Client: The site on this cyanobacterial Mg chelatase-related protein C-terminal domain is mostly loop, mixing charged side chains, prolines and exposed backbone. How can a nanobody satisfy polar groups that water already serves well?

The target is: MIEFPLPTAAARQTLWQQAIPADLNLDRQVRWARLAKLPLSGGEIMALAQTAIALAQQSDPPLLTLAHLKQSLALHQPGLAWPSQRKPPPHP

The starting nanobody is: QVQLVESGGGLVQAGGSLRLSCAASRSMSIFSIVGWYRQAPGKQRELVADITKDGITKYADSVKGRFTIARDNAKNTAYLQMNSLKPEDTAVYYCNALNRYGNNTDLWGQGTQVTVSS

Backbone model:
């Protein structure tokens, strides 16, 4: 089996943006830069996204939340911790 | 570049109403979420209300039932209707939006002062 190198963080950000439908409502806590910190292959990103999207579609209208992404991560990559993120204070 | 411009702040008596507007310089369709934050002197900035592209809303507990957020994509404007205002609502109110595309960074307005006198 040949293992390919993981995408860069910048490439992972683009993959996440492409994997999540443009018309899906996103909660404020869903951030591409935070998702890009997960050390995943392109295939793993697509699988994780598909599960998270399915969870989001349980509400009407559909809304993708951080909880959906965390649940999908736990199902697909159970040993991988959600990355910590501290947001700087908003501009005064 | 996209800019957000707030308007509608001012001085109002307790129990009164104000409507804040946030005009975007380009199409609001690029924003996954638009919202309002407020910051009183000496306090941390807090989220007041959010609205997603399809109109899903969220409110801080302190404003539920009194404030209503709305989004008019055709006019590229978001609104915060503030009713039953209290002196505790006194703050600078900031419009915020998240651009679904690009660098995924917050976009902020300059802020508008709301002062509620007793």
């Amino acid at each position: 089996m040949i293992e390919f190198p993981l995408p860069t963080a910048a490439a992972r950000q683009t993959l996440w943006q492409q994997a999540i439908p443009a018309d899906l409502n996103l909660d404020r806590q869903v951030r591409w830069a935070r998702l890009a910190k997960l050390p995943l292959s392109g295939g793993e990103i697509m699988a994780l996204a598909q599960t998270a999207i399915a969870l989001a579609q349980q509400s009407d209208p559909p809304l993708l939340t951080l909880a959906h992404l965390k649940q999908s991560l736990a199902l697909h990559q159970p040993g991988l911790a959600w990355p910590s993120q501290r947001k700087p204070p908003p501009h005064p | 570049q996209v800019q957000l411009v707030e308007s509608g702040g001012g001085l109002v008596q307790a129990g009164g109403s104000l409507r804040l507007s946030c005009a975007a310089s380009r199409s609001m369709s690029i924003f996954s979420i638009v919202g309002w934050y407020r910051q009183a002197p000496g306090k941390q900035r807090e989220l007041v209300a959010d609205i997603t592209k399809d109109g899903i809303t969220k409110y801080a507990d302190s404003v539920k039932g009194r404030f209503t957020i709305a989004r008019d994509n055709a006019k590229n404007t978001a609104y915060l209707q503030m009713n039953s205002l209290k002196p505790e609502d006194t703050a600078v109110y900031y419009c915020n939006a998240l651009n679904r595309y690009g660098n995924n960074t917050d976009l902020w307005g300059q802020g508008t002062q709301v002062t509620v006198s007793s």

Consultant: It has to replace that water with well-placed partners. All structures and binding effects here are model predictions, not experimental findings. Numbering runs sequentially along each chain, without an antibody scheme.

Client: Do the binder replacements Ile33Glu, Arg100Met and Asn104Asp confer improved predicted recognition?

Consultant: No, predicted recognition worsens greatly, with no reliable pose. Originally, Ile33 rests against target Arg28, Arg100 hydrogen-bonds to target Pro21's backbone, and Asn104 touches target Arg31 and Trp32. Methionine cannot reproduce arginine's side-chain bonding, but no single replacement can be blamed.

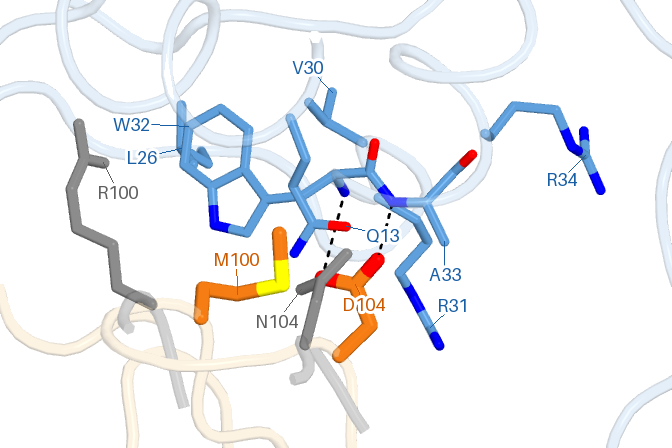
Arg100Met and Asn104Asp near target Arg31 and Trp32, with old side chains gray, new ones orange and target residues blue. These views use one predicted model apiece and draw its polar contacts as dashes; a bond that most other predictions lack is treated as absent in the text.

Client: Does Ile56Thr compromise predicted binding relative to the best design so far?

Consultant: Yes, severely, and the modelled placement becomes uncertain. Ile56, in CDR2, lies against target Asn25, Pro61 and Leu63. Threonine is smaller and more polar, so it probably covers this largely nonpolar patch poorly.

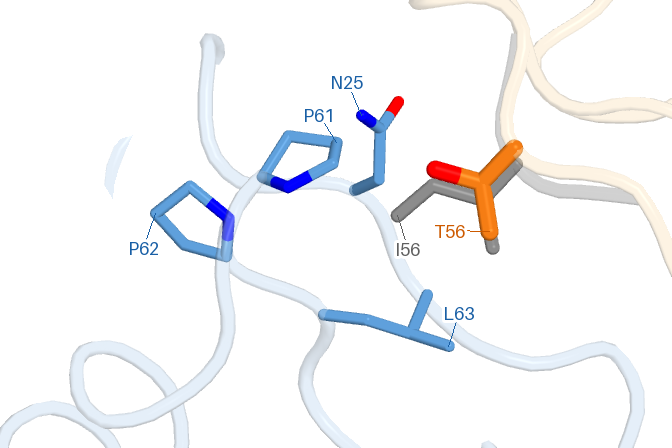
Ile56Thr with target Asn25, Pro61, Pro62 and Leu63.

Client: Is the Asn96Tyr, Leu98Thr, Gly102Glu variant predicted to bind worse?

Consultant: Yes, far worse, without a dependable pose. In CDR3, Asn96 hydrogen-bonds to target Arg28, Leu98 leans on target Arg28 and Arg31, and Gly102 only grazes the target. Disturbing the arginines' surroundings is a plausible cause.

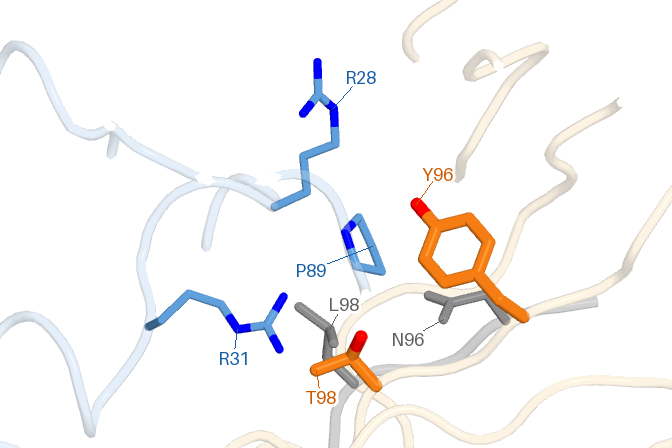
Asn96Tyr and Leu98Thr with target Arg28, Arg31 and Pro89.

Client: We are deciding what to keep, so should Asn96Asp be expected to bind worse?

Consultant: Yes, the prediction is worse. The hydrogen bond to target Arg28 becomes a salt bridge, while binder Ser32 loses contact with target Leu26. Binder Asp50 already pairs with that arginine, so another carboxylate may not repay the cost of shedding its water.

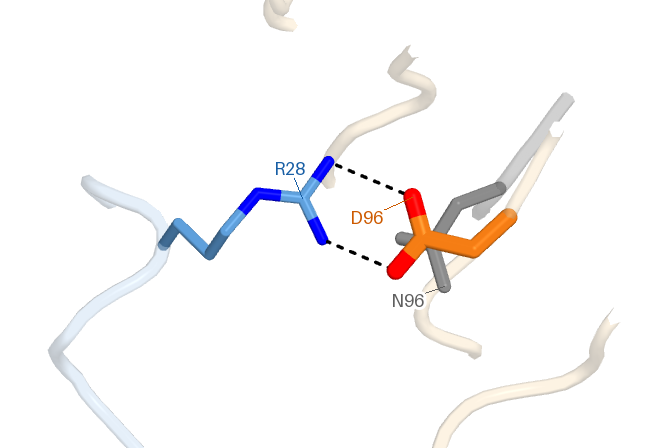
Asn96Asp beside target Arg28.

Client: Do Leu98Asp, Tyr101Phe and Asn104Glu improve predicted recognition?

Consultant: No, it falls sharply, and no clear pose emerges. Binder Leu98 and Asn104 both contact target Arg31, while Tyr101 hardly reaches the target. Acids might seem natural partners, but arginine also offers a carbon chain and flat face, which leucine may suit better.

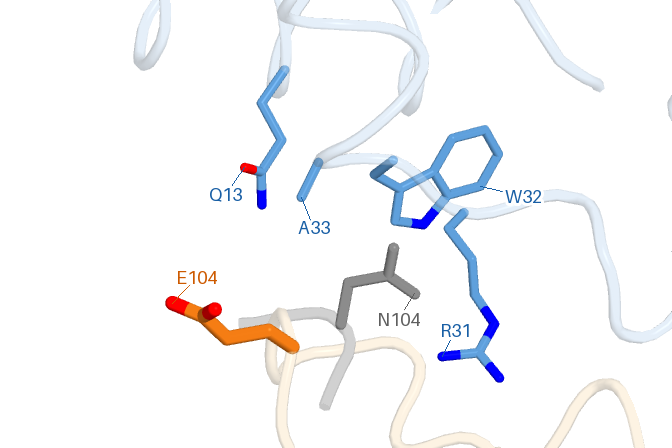
Asn104Glu, laid onto the earlier design's pose, near target Gln13, Arg31, Trp32 and Ala33.

Client: Does Asp106Val compromise modelled binding?

Consultant: Yes, heavily, leaving the arrangement unresolved. Asp106, in CDR3, forms a salt bridge with target Arg31. Valine cannot, which suggests that this charge pair helps hold the binder in place.

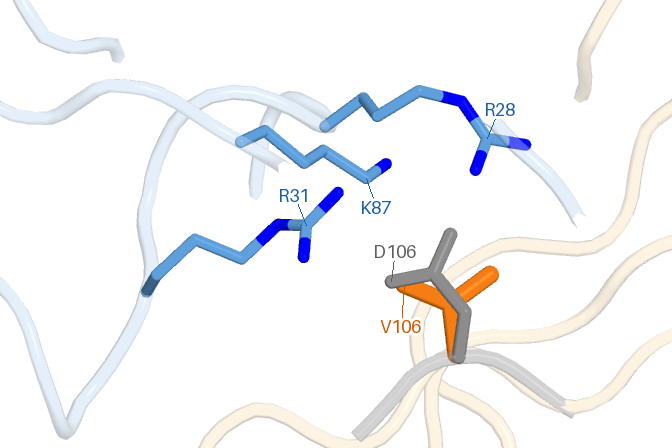
Asp106Val, laid onto the earlier design's pose, near target Arg28, Arg31 and Lys87.

Client: Is the Ser32Asn, Leu98Lys, Tyr101Ser variant a worse predicted binder?

Consultant: Yes, much worse, with no trustworthy pose. Binder Ser32 normally touches target Leu26, and lysine would put positive charge where Leu98 meets two target arginines. Repulsion is plausible, though the other replacements may contribute.

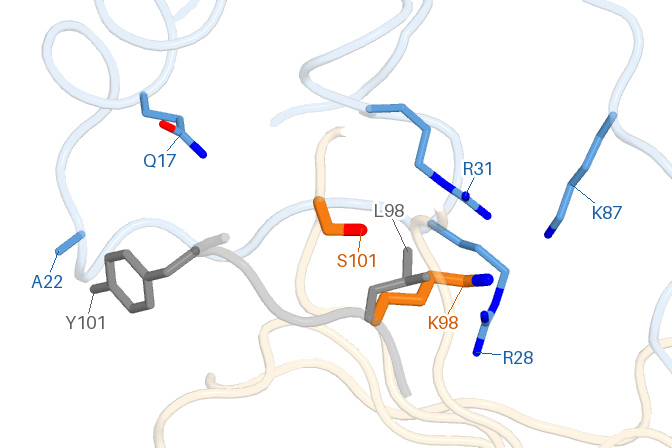
Tyr101Ser and Leu98Lys, laid onto the earlier design's pose, near target Gln17, Ala22, Arg28 and Arg31.

Client: For our shortlist, should we expect worse binding from Val34Tyr, Asp50His and Leu98Tyr?

Consultant: Yes, far worse in the prediction, which settles on no firm placement. All three binder positions border target Arg28, Val34 only marginally. The variant removes Asp50's salt bridging carboxylate and introduces three rings, possibly crowding the arginine.

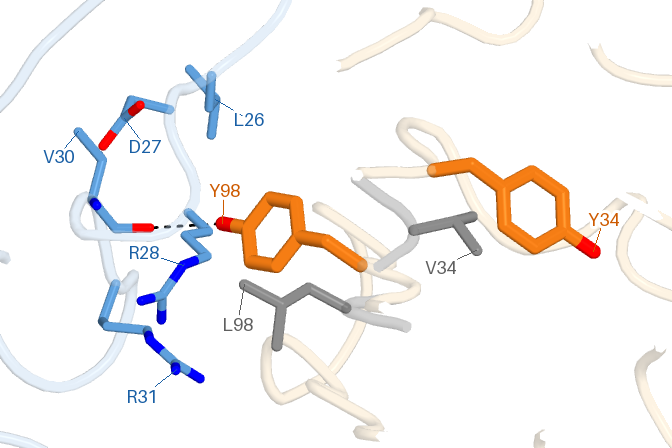
Leu98Tyr and Val34Tyr near target Leu26, Arg28 and Arg31.

Client: Does Asp54Asn confer improved predicted recognition?

Consultant: Yes, predicted recognition improves, making this the best design so far. In CDR2, Asn54 keeps the backbone bond and packing with target Asn25, but trades a side-chain bond there for one to target Asp23's backbone. Binder Lys53 loses contact with Asp23. An amide can donate a hydrogen bond, and neutrality probably helps beside an acidic residue.

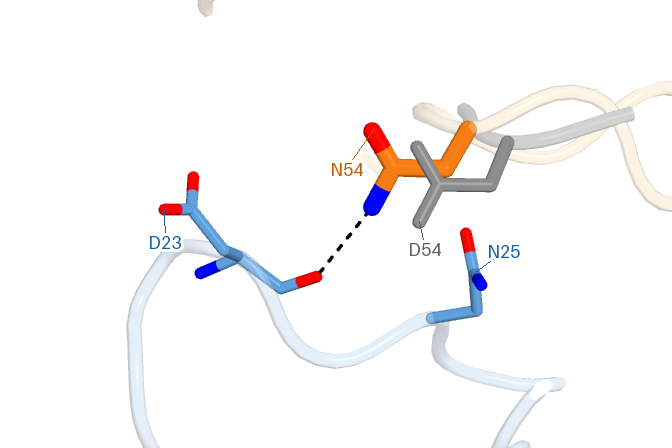
Asp54Asn with target Asp23 and Asn25.

Client: With Asn54 carried forward, do Ser32Gly, Ile33Leu and Asp106Ala compromise predicted binding?

Consultant: Yes, greatly, and the pose is in doubt. Binder Ser32 and Ile33, in CDR1, contact target Leu26 and Arg28 respectively, and Asp106 now bridges both Arg28 and Arg31. Losing that acid fits the valine result, though it is not isolated here.

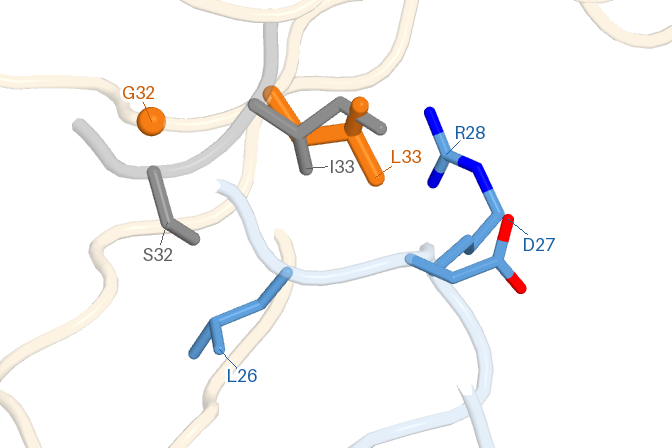
Ile33Leu and Ser32Gly near target Leu26, Asp27 and Arg28.

Client: Is the Asn99Thr, Tyr101Asp, Asn104Asp variant predicted to bind worse than the best design so far?

Consultant: No, it is predicted to be better, and all three carry forward. Where Tyr101 only brushed target Gln17, Asp101 rests against it and bonds through its own backbone. Position 104 leaves target Arg31 and Trp32 to hydrogen-bond with Gln13 and Ala33's backbone, while binder Asn103 moves onto target Val30 and Arg31. Position 99 makes no steady contact either way. CDR3 seems to resettle as a whole, and Asn104Asp also appeared in the first, much poorer variant, so credit stays with the combination.

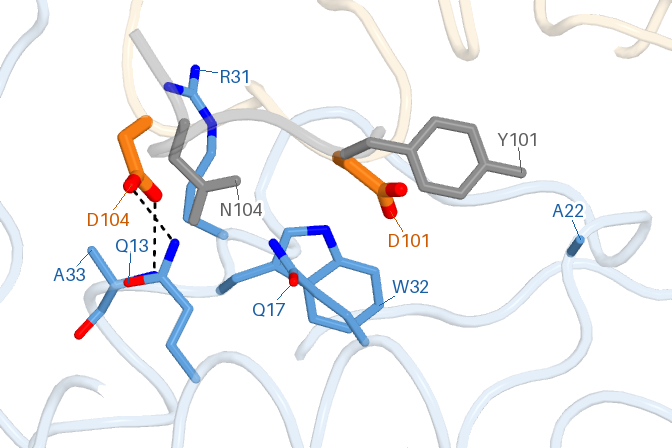
Asn104Asp and Tyr101Asp near target Gln13, Gln17, Trp32 and Ala33.

Client: In choosing what to keep, should we expect Thr52Arg to bind worse?

Consultant: Yes, far worse by prediction. Thr52, in CDR2, hydrogen-bonds to and nestles against target Asn25. Arginine instead reaches target Leu26's backbone and forms a salt bridge with Asp27, while binder Asn54 loses its bond to Asp23 and Ile56 leaves Asn25. The longer side chain apparently disrupts a close fit.

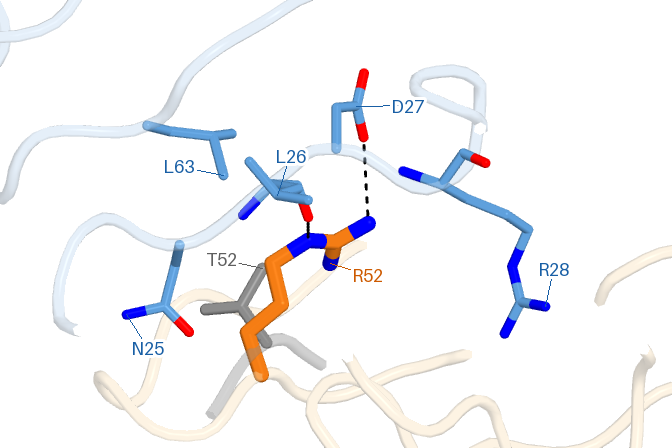
Thr52Arg near target Asn25, Leu26 and Asp27.

Client: Does Arg100Tyr improve predicted recognition?

Consultant: No, it worsens markedly. In this design, CDR3's Arg100 hydrogen-bonds to the backbone of target Gln17, Ile20 and Pro21. Tyrosine instead lies against Leu26, Val30, Arg31 and Trp32 and bonds to other backbone groups, while binder Asp101 loses Gln17. One hydroxyl probably cannot replace arginine's several donors.

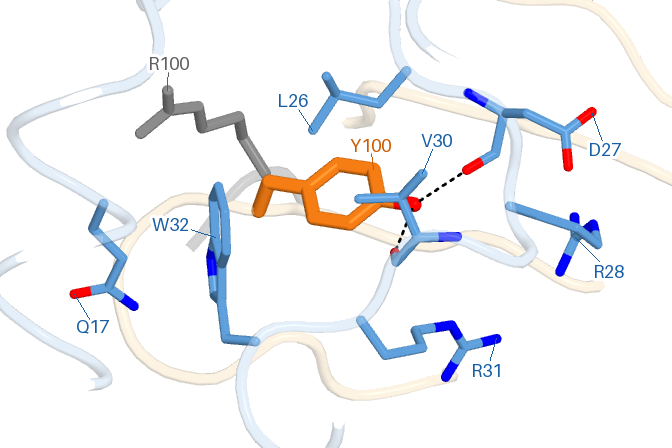
Arg100Tyr near target Gln17, Leu26, Val30, Arg31 and Trp32.

Client: Does Asp104Pro compromise computed binding?

Consultant: Yes, by a wide margin. The bonds to target Gln13 and Ala33 vanish, and proline finds no lasting contact. Binder Arg100 also shifts from target Gln17 and Ile20 toward Ala22 and Leu24. Proline lacks the carboxylate and restricts the backbone, which may reshape CDR3.

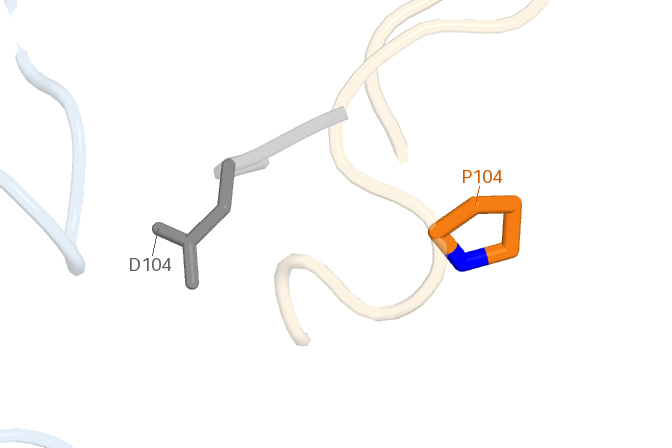
Asp104Pro, with the old binder laid onto the new pose and no target residue close enough to draw.

Client: Is the Ile33His, Asp104Asn, Asp106Arg variant a worse predicted binder?

Consultant: Yes, much worse, with no convincing pose. It alters Ile33's contact with target Arg28, neutralizes the partner of target Gln13, and reverses the charge facing target Arg28 and Arg31. That reversal is a likely but unproven cause.

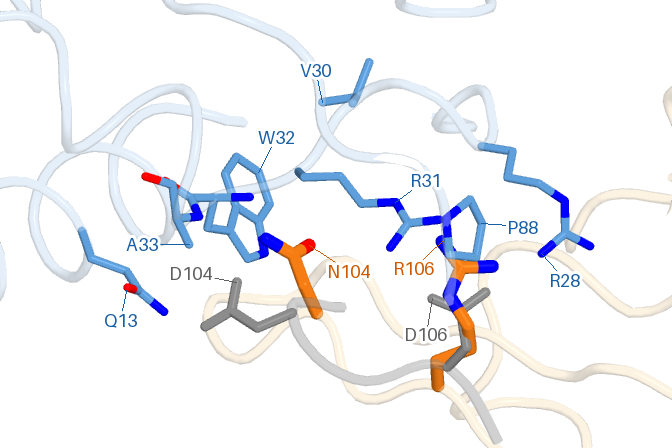
Asp104Asn and Asp106Arg, laid onto the earlier design's pose, near target Gln13, Arg28 and Arg31.

Client: For our selection, should binder replacements Met28Leu, Asn54Asp and Thr99Leu be expected to weaken binding?

Consultant: Yes, the predicted loss is large. Position 54 still bonds to target Asn25 but loses Asp23's backbone, consistent with the earlier preference for asparagine. Binder positions 28 and 99 have no steady contacts before or after, yet Arg100 moves from target Gln17 toward Leu26 and Asp27, so indirect effects may contribute.

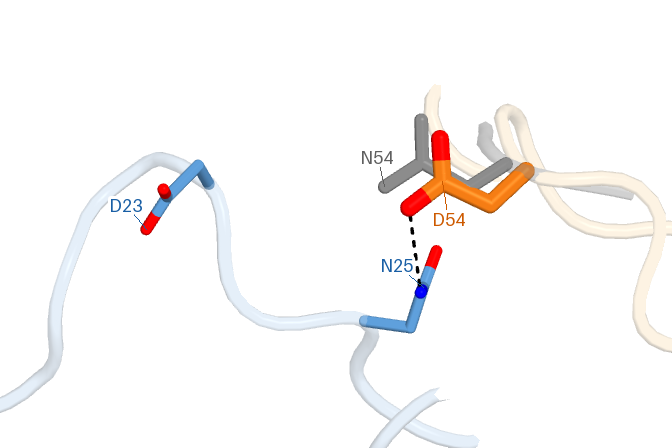
Asn54Asp with target Asp23 and Asn25.

Client: Which design is best overall?

Consultant: The one combining Asp54Asn, Asn99Thr, Tyr101Asp and Asn104Asp. It is predicted to bind far better than the start, with a confidently modelled interface.

Its sequence is: QVQLVESGGGLVQAGGSLRLSCAASRSMSIFSIVGWYRQAPGKQRELVADITKNGITKYADSVKGRFTIARDNAKNTAYLQMNSLKPEDTAVYYCNALTRDGNDTDLWGQGTQVTVSS

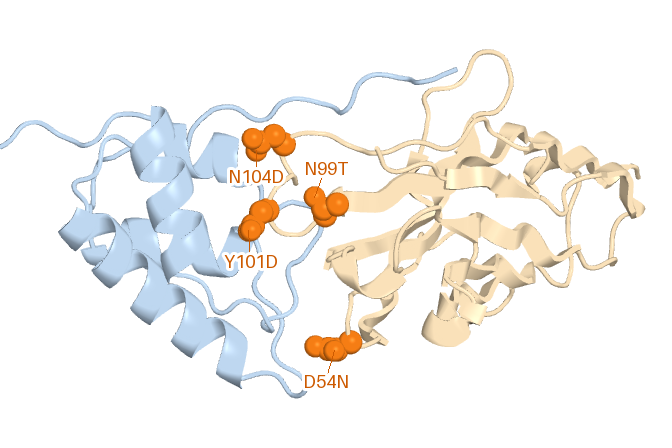
The final complex, with the target pale blue, the binder pale orange and side chains differing from the start as orange spheres.

Client: What does this target want from a binder?

Consultant: The predictions favor surrounding target Arg28 and Arg31 with both charge and shape: acids at binder positions 50 and 106, a neutral amide at 96, and nonpolar Ile33 and Leu98. The evidence is firmest for 96 and 106, which were each replaced alone.

Around target Asn25, they favor compact Thr52, hydrogen-bond-donating Asn54 and hydrophobic Ile56. In CDR3, they favor Arg100 for bonding to the target's backbone and Asp104 for Gln13 and Ala33, alongside Thr99 and Asp101.

They argue against removing the acid at 106, making 56 small and polar, or putting tyrosine at 100 or proline at 104. They also discourage adding salt bridges for their own sake, since Asp96 and Arg52 each form one yet lower predicted binding.